# Fitting a minibinder to a greasy surface dotted with charges

An exposed hydrophobic patch gives a binder something to bury, but charged side chains around it complicate the job. Covering a charge costs it some of its water, so the binder must offer a polar partner or leave it room. That was the problem posed by this site on a bacterial virulence domain-containing protein from Novosphingobium, where methionine, leucine, proline and tryptophan lie among acidic and basic residues.

Target sequence: MLGWLGAWNASPYVELPARTRQAGTGRYAAVLLSGDMGLRAGLGGELARRLADHGISTVAVNSLTYFKQRRTPGDVSNLLAGAIRKAMALGKTERVIVLGQSFGSDMVHVGLEHLPADMRRHVSLVVLTVPTRTVFLRVSPLEWLDRTPPDAPALPSASKLNWVPVVCIRGRDEPDSLCPLLHLPNLTRIVLPGDHYLGKDADRLFGAVSDAIARHALPGPAASR

Starting minibinder, 63 residues: MINYTIDEVVSMMAELDDKNLEKLKKFFKELKKNKDNLTEEQEIIYEWLKMNFKFMEDLYGID

Modelled complex:
Amino acid sequence: MLGWLGAWNASPYVELPARTRQAGTGRYAAVLLSGDMGLRAGLGGELARRLADHGISTVAVNSLTYFKQRRTPGDVSNLLAGAIRKAMALGKTERVIVLGQSFGSDMVHVGLEHLPADMRRHVSLVVLTVPTRTVFLRVSPLEWLDRTPPDAPALPSASKLNWVPVVCIRGRDEPDSLCPLLHLPNLTRIVLPGDHYLGKDADRLFGAVSDAIARHALPGPAASR
Amino acid sequence: MINYTIDEVVSMMAELDDKNLEKLKKFFKELKKNKDNLTEEQEIIYEWLKMNFKFMEDLYGID
Repeated sequence: MLGWLGAWNASPYVELPARTRQAGTGRYAAVLLSGDMGLRAGLGGELARRLADHGISTVAVNSLTYFKQRRTPGDVSNLLAGAIRKAMALGKTERVIVLGQSFGSDMVHVGLEHLPADMRRHVSLVVLTVPTRTVFLRVSPLEWLDRTPPDAPALPSASKLNWVPVVCIRGRDEPDSLCPLLHLPNLTRIVLPGDHYLGKDADRLFGAVSDAIARHALPGPAASR
Repeated sequence: MINYTIDEVVSMMAELDDKNLEKLKKFFKELKKNKDNLTEEQEIIYEWLKMNFKFMEDLYGID
């Protein structure tokens, strides 16, 4: 009785089973980390729902819930590992696409830096949507308005994604995008209209992501079964 | 007069239900009415809520 009363177990994960049966496409699941407005406001939730609607079972993380307390890079790695395991179970597959939007894309490269090697083999594609040049390990209006110093520069952890295909999506008018600074052997850069919010055009964003999945998420002859 | 801290606003937005949405909308209206006299904390909350509500309107259409 005592442990149940004192334990907090609210899950930051939202499981979105694929809503459509698609022949041959159920071979992928997705993990999506939302921006700092969570899953109800912003492009992260829209992207997660569209992935599920198009046959990709998706585990979404509400970054506003999980990061309202400051986290460590190790905490973020554990969060991603948990999300990947849930996505594999939900999609009945060992192949996962890991995506982030805004704050969520910053947490993707922070968390993947410390991902255990045996988990890395499950990650077929990384999509960083509007990543910025600095990292915060907490979500609050103060960090959103740049009223506190960042916890780290983004480039060190992002530059370590040399083991997986990476798609970096920026707004044409975005002032502080990480994408131009990032140099990786398997990097694709995509520029969409708008600023950091991409004109709030969820359909155009999903189109770009869907094309990237079609081009990059298929296993290479040597990389997977 | 309704007044919430940044931490209280973030907690309500993170665990948003009909009750918390109603509280936040009422607070936002109060901040808007007094926008020439806001504290720094209230200005931060006002701008953050303004953007969140605008995104909800633009993206979901069913609220």

The binder met the site with its first and third helices and the loops following them. All structures and binding outcomes here were computed, and none was measured. Each trial altered the working design, meaning the best one so far, and was compared with it.

## The end of helix 3 and the tail

Trial 1 was Y60D. The binder's tyrosine, in the C-terminal tail, had rested against target E46 and hydrogen-bonded to R49 and the backbone of R40. Predicted binding was essentially unchanged. The aspartate found no lasting partner, which suggests that the tyrosine's contacts were worth little in this setting. The tyrosine stayed.

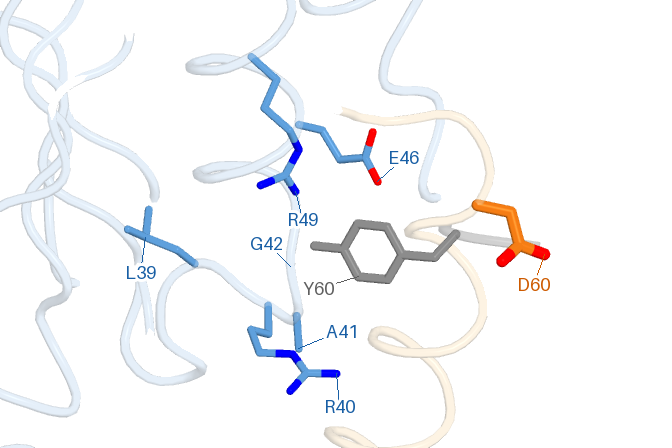
Y60D near target R40, E46 and R49, with the old side chain in gray, the new one in orange and target residues in blue. Here and below, any dashes link polar atoms that lie close in one sampled model; the discussion ignores those that don't recur across predictions.

Trial 2, D58N, neutralized a binder aspartate that lay against target K200 and formed a salt bridge with it. The change was expected neither to help nor to hurt, and was left behind. Asparagine still touched K200 and hydrogen-bonded to its backbone, perhaps making up for the lost charge pair.

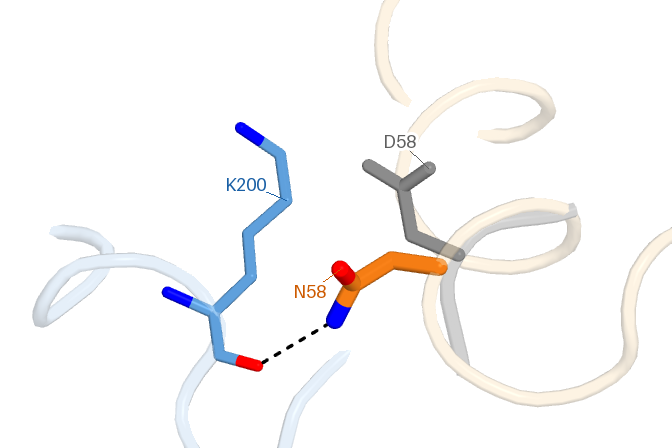
D58N beside target K200.

## Along helix 3 and into the tail

In trial 3, M51R replaced a binder methionine nestled against target M37, W144 and Y197. The result was a better predicted binder and became the working design. Arginine gave up the packing on Y197, kept M37 and W144, and added a salt bridge to target D36. It probably suited the spot because its hydrocarbon stem could cover greasy surface while its charged tip reached the acid.

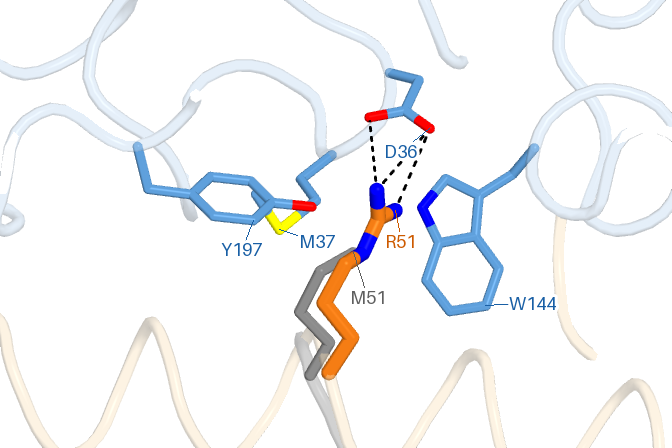
M51R among target D36, M37, W144 and Y197.

Trial 4 made the change M56L, where the binder's methionine had touched target A41. By the model, this variant was about as likely to bind, so methionine remained. Leucine leaned on target M37 instead, apparently an even exchange of hydrophobic contacts.

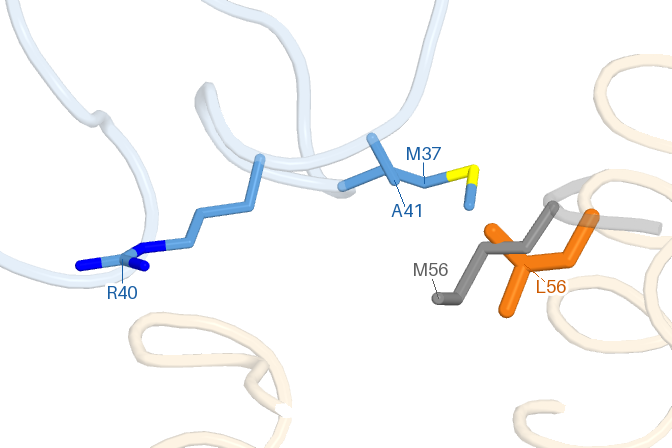
M56L near target M37, R40 and A41.

Trial 5 returned to the tail with Y60Q. In this design the binder's tyrosine lay against target E46 and hydrogen-bonded to both that residue and the backbone of R40. Predicted binding held level, and the change was not adopted. Glutamine made the same hydrogen bonds without the packing, again suggesting that the ring added little.

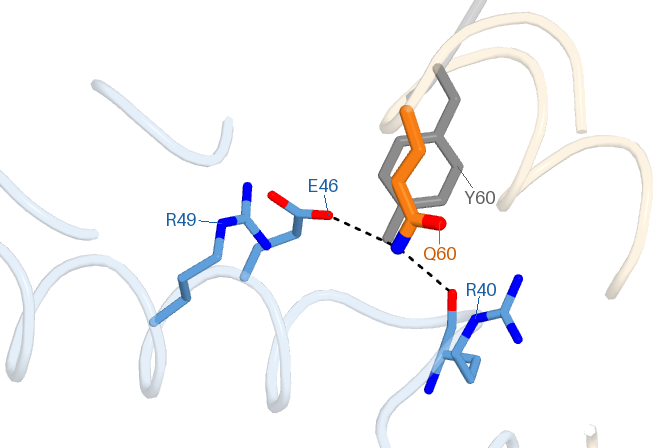
Y60Q with target R40, E46 and R49.

Trial 6, F55M, changed a binder phenylalanine surrounded by target M37, G42, L43, Y197 and K200. It made no real difference to predicted binding, and phenylalanine stayed. Methionine held on to M37, Y197 and K200 but lost G42 and L43. A long, flexible hydrophobe seemed an adequate substitute for the ring.

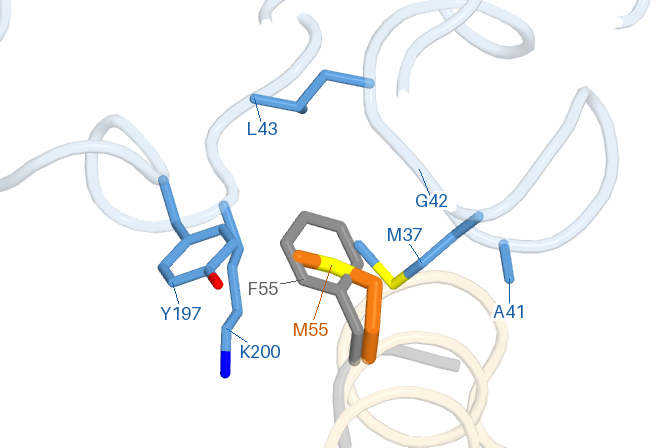
F55M amid target M37, G42, L43, Y197 and K200.

With R51L, trial 7 replaced the binder arginine that paired with target D36 and lay across M37 and W144. This was predicted to impair binding and was dropped. Leucine touched W144 and Y197 but reached neither D36 nor M37. Hydrophobic contact alone apparently could not replace the arginine's combination of reach and charge.

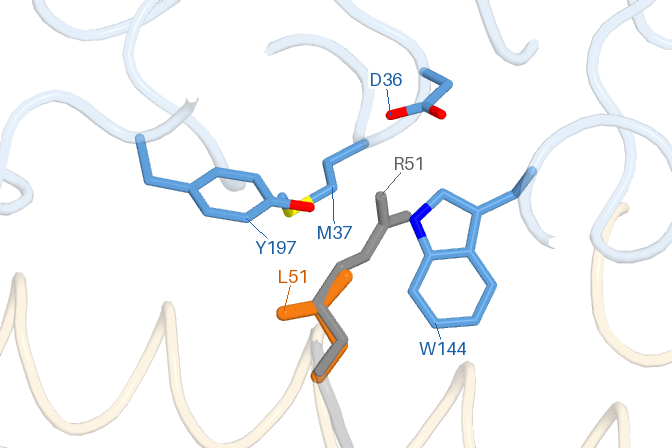
R51L among target D36, M37, W144 and Y197.

Trial 8 was F55L, another substitution of the binder ring that touched target M37, G42, L43, Y197 and K200. The variant was a poorer predicted binder and was set aside. Leucine retained M37, Y197 and K200, just as methionine had, so the contacts do not explain the difference. Its shorter, branched shape may have filled the space less well.

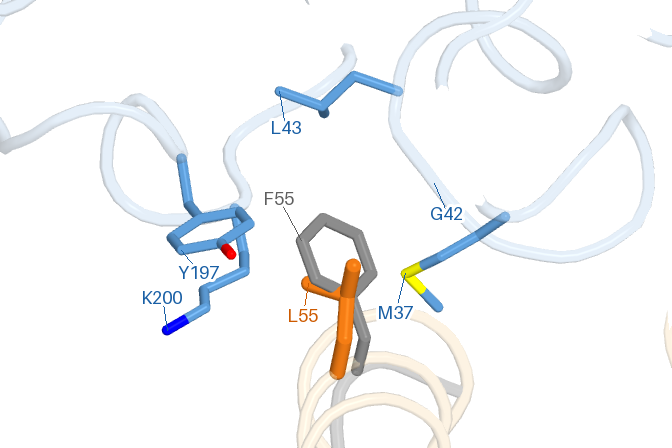
F55L amid target M37, G42, L43, Y197 and K200.

## The tail against the target's helix

In trial 9, L59F changed a binder leucine that sat against target G42, E46 and K200. The change was expected to help and was carried forward alongside R51. Phenylalanine kept those neighbors and also reached target L43, while binder Y60 gained a hydrogen bond to the backbone of target L39. Glycine has no side chain, so the surface at G42 plausibly offered room for a flat ring to settle at the start of the target's helix.

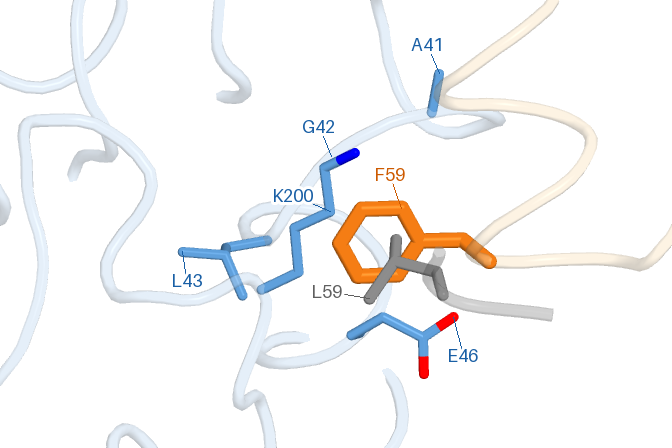
F59 replacing leucine (L59F) beside target G42, L43, E46 and K200.

Trial 10 enlarged that ring with F59W. The binder's phenylalanine had covered target G42, L43, E46 and K200. By the model, the tryptophan variant was less likely to bind, and it was discarded. The indole kept those contacts and added target A41, but helix 3 lost several of its own: binder E47 with target W144, binder R51 with target Y197, and binder F55 with target K200. The extra bulk may have nudged the helix out of position.

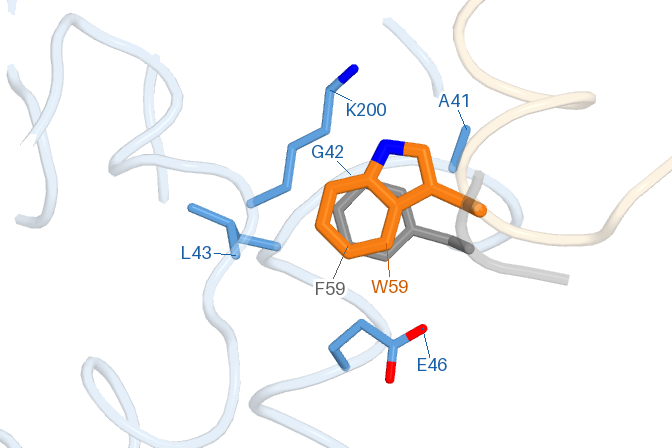
F59W against target A41, G42, L43, E46 and K200.

Trial 11 tried Y60Q again, now next to F59. Here the binder's tyrosine lay against target R40 and R49 and hydrogen-bonded to E46, R49 and the backbone of L39. The change was predicted to improve binding greatly and joined the working design.

Glutamine rested on target R49 and used its own backbone to hydrogen-bond to E46. Binder G61 gained backbone hydrogen bonds to target E46 and R49, and binder F59 now reached target A41. Removing the bulky tyrosine probably let the tail lie more closely along the target. Since the same change had been neutral in trial 5, its value seems to have depended on the neighboring phenylalanine.

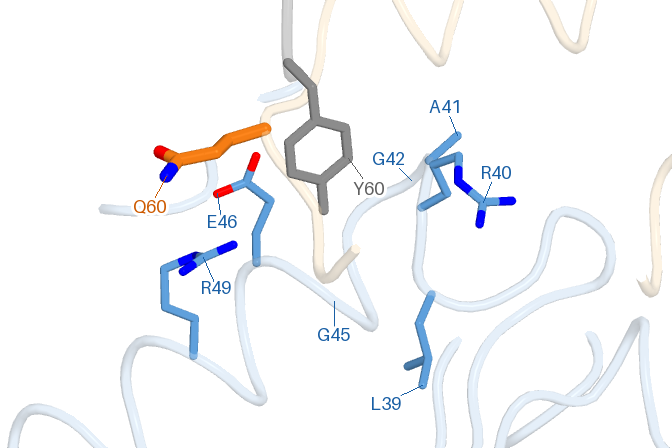
Y60Q near target L39, R40, G45, E46 and R49.

## The hydrophobic center and the tail

Trial 12, W48E, put an acid in place of the binder tryptophan that contacted target L64, P141 and W144. The variant was far less likely to bind, by the model, and was rejected. It could not be placed reliably on the target, so its contacts are unknown. Losing a large ring and introducing a charge into a greasy patch are both likely costs, and this trial could not separate them.

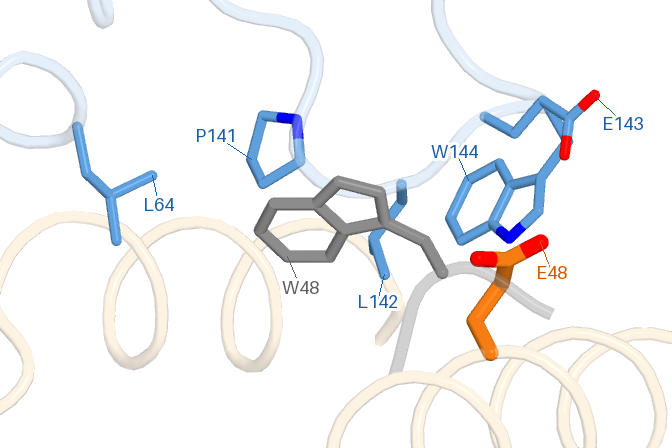
W48E near target L64, P141 and W144.

Trial 13 repeated F59W with Q60 in place. The binder's phenylalanine now touched target A41, G42, L43, E46 and K200. The change was expected to hurt badly, and phenylalanine was retained. Tryptophan touched the same residues, but its neighbors slipped: binder D58 lost its packing against target K200, binder Q60 left target R49, and binder G61 lost its hydrogen bond to target E46. As in trial 10, the larger ring appeared to fit at the expense of the residues around it.

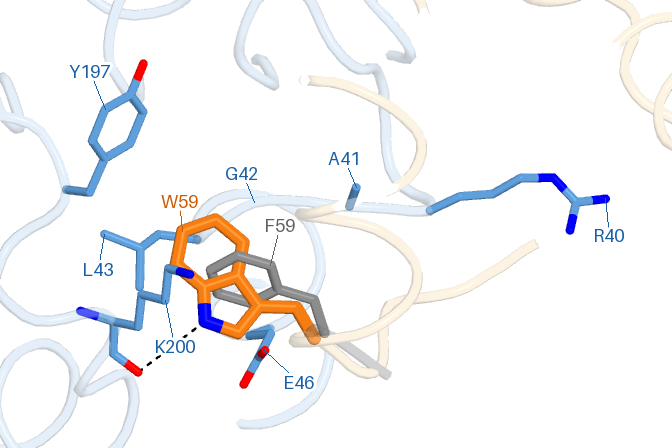
F59W with target A41, G42, L43, E46 and K200.

## The loop after helix 1

Trial 14 was E15G, at a binder glutamate that formed a salt bridge with target K68. It gave a poorer predicted binder, so glutamate stayed. Glycine made no persistent contact, and at the distant tail, binder Q60 lost its contact with target R49 and binder G61 its bond to target E46. The missing charge pair is a likely cause, although glycine may also have loosened the loop.

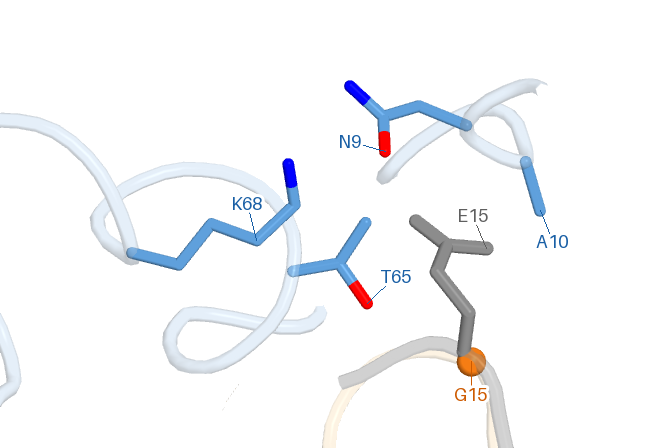
E15G near target T65 and K68.

## Helix 3 around target W144

Trial 15, E47D, shortened a binder glutamate that leaned on target W144. Predicted binding scarcely moved, and the working design kept glutamate. Aspartate still touched the ring, suggesting that the exact length of this acid mattered little.

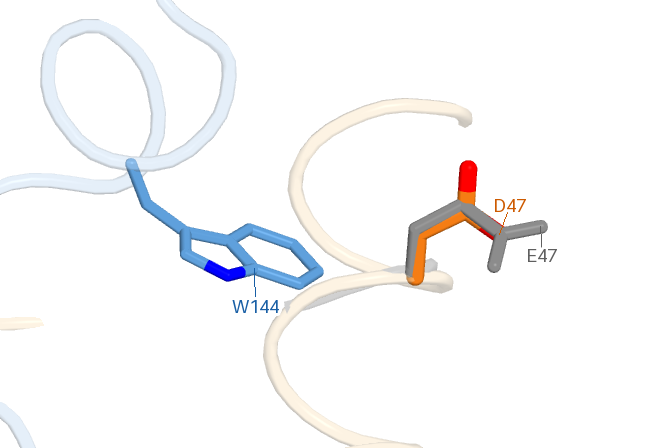
E47D beside target W144.

In trial 16, I44V trimmed a binder isoleucine seated against target P141 and L145. The variant was about equally likely to bind, by the model, and was not taken forward. Valine preserved those contacts and also touched target L142. Either branched hydrophobe appeared to cover this patch adequately.

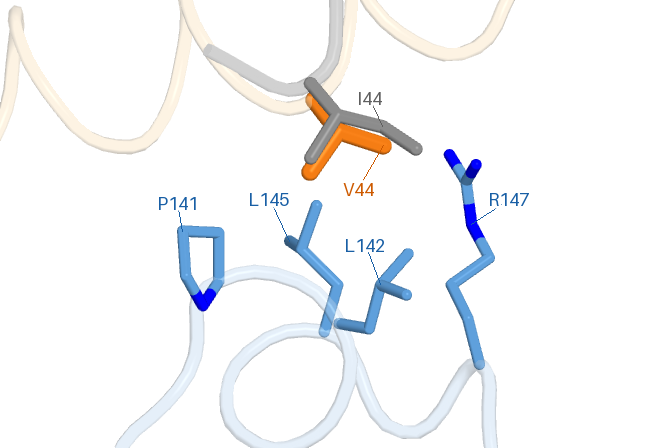
I44V with target P141, L142 and L145.

Trial 17, R51M, restored the original methionine in place of the binder arginine that bridged to target D36 and touched M37 and W144. This was predicted to impair binding severely, and arginine stayed. Methionine kept M37 and W144 but could not form the salt bridge. Binder E47 also lost touch with target W144, and the tail again lost its Q60 contact with target R49 and its G61 bond to target E46. Together with trials 3 and 7, this pointed to the pairing with D36 as the arginine's main advantage.

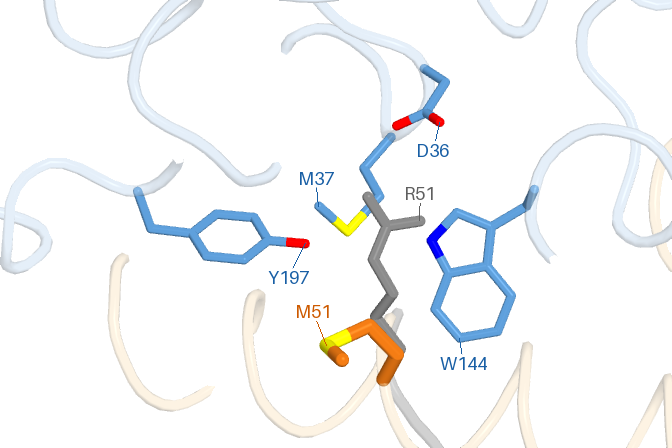
R51M among target D36, M37, W144 and Y197.

## What the target asks of a binder

The best design was the one from trial 11, carrying M51R/L59F/Y60Q. It was a far better predicted binder than the start, and its modelled interface was confident.

Final sequence: MINYTIDEVVSMMAELDDKNLEKLKKFFKELKKNKDNLTEEQEIIYEWLKRNFKFMEDFQGID

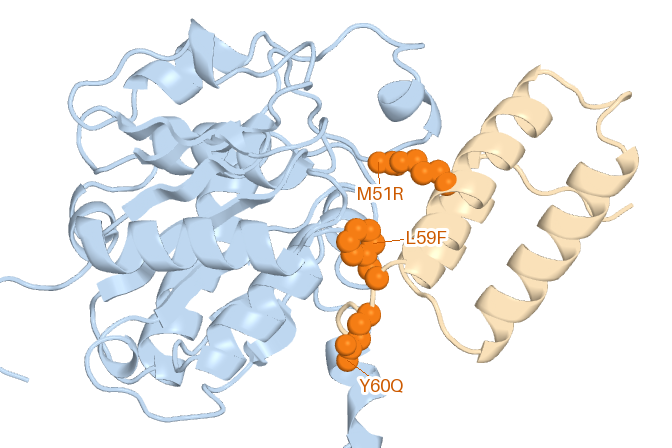
The whole final complex, with the target in pale blue, the binder in pale orange and the side chains that differ from the start as orange spheres.

The predictions favor a hydrophobic center with well-placed charges beside it. Binder W48 covered target L64, P141 and W144, where an acid should be avoided. Binder position 51 called for arginine, long enough to cross target M37 and W144 and pair with D36; both methionine and leucine fell short. Binder E15, facing target K68, was preferred to glycine. The first helix added untested contacts, with binder I6 and V10 on target P141 and binder D7 paired with target R138.

Toward the C terminus, the predictions favor shape over sheer bulk. Binder position 55 accepted phenylalanine or methionine but fared worse with leucine. Position 59 did best with phenylalanine over target G42 and L43, while tryptophan seemed too large. With that phenylalanine present, glutamine was favored over tyrosine at position 60, with the tail's backbone hydrogen-bonding to target E46 and R49. Binder positions 44, 47, 56 and 58 each tolerated a conservative change, leaving some freedom there without any predicted gain.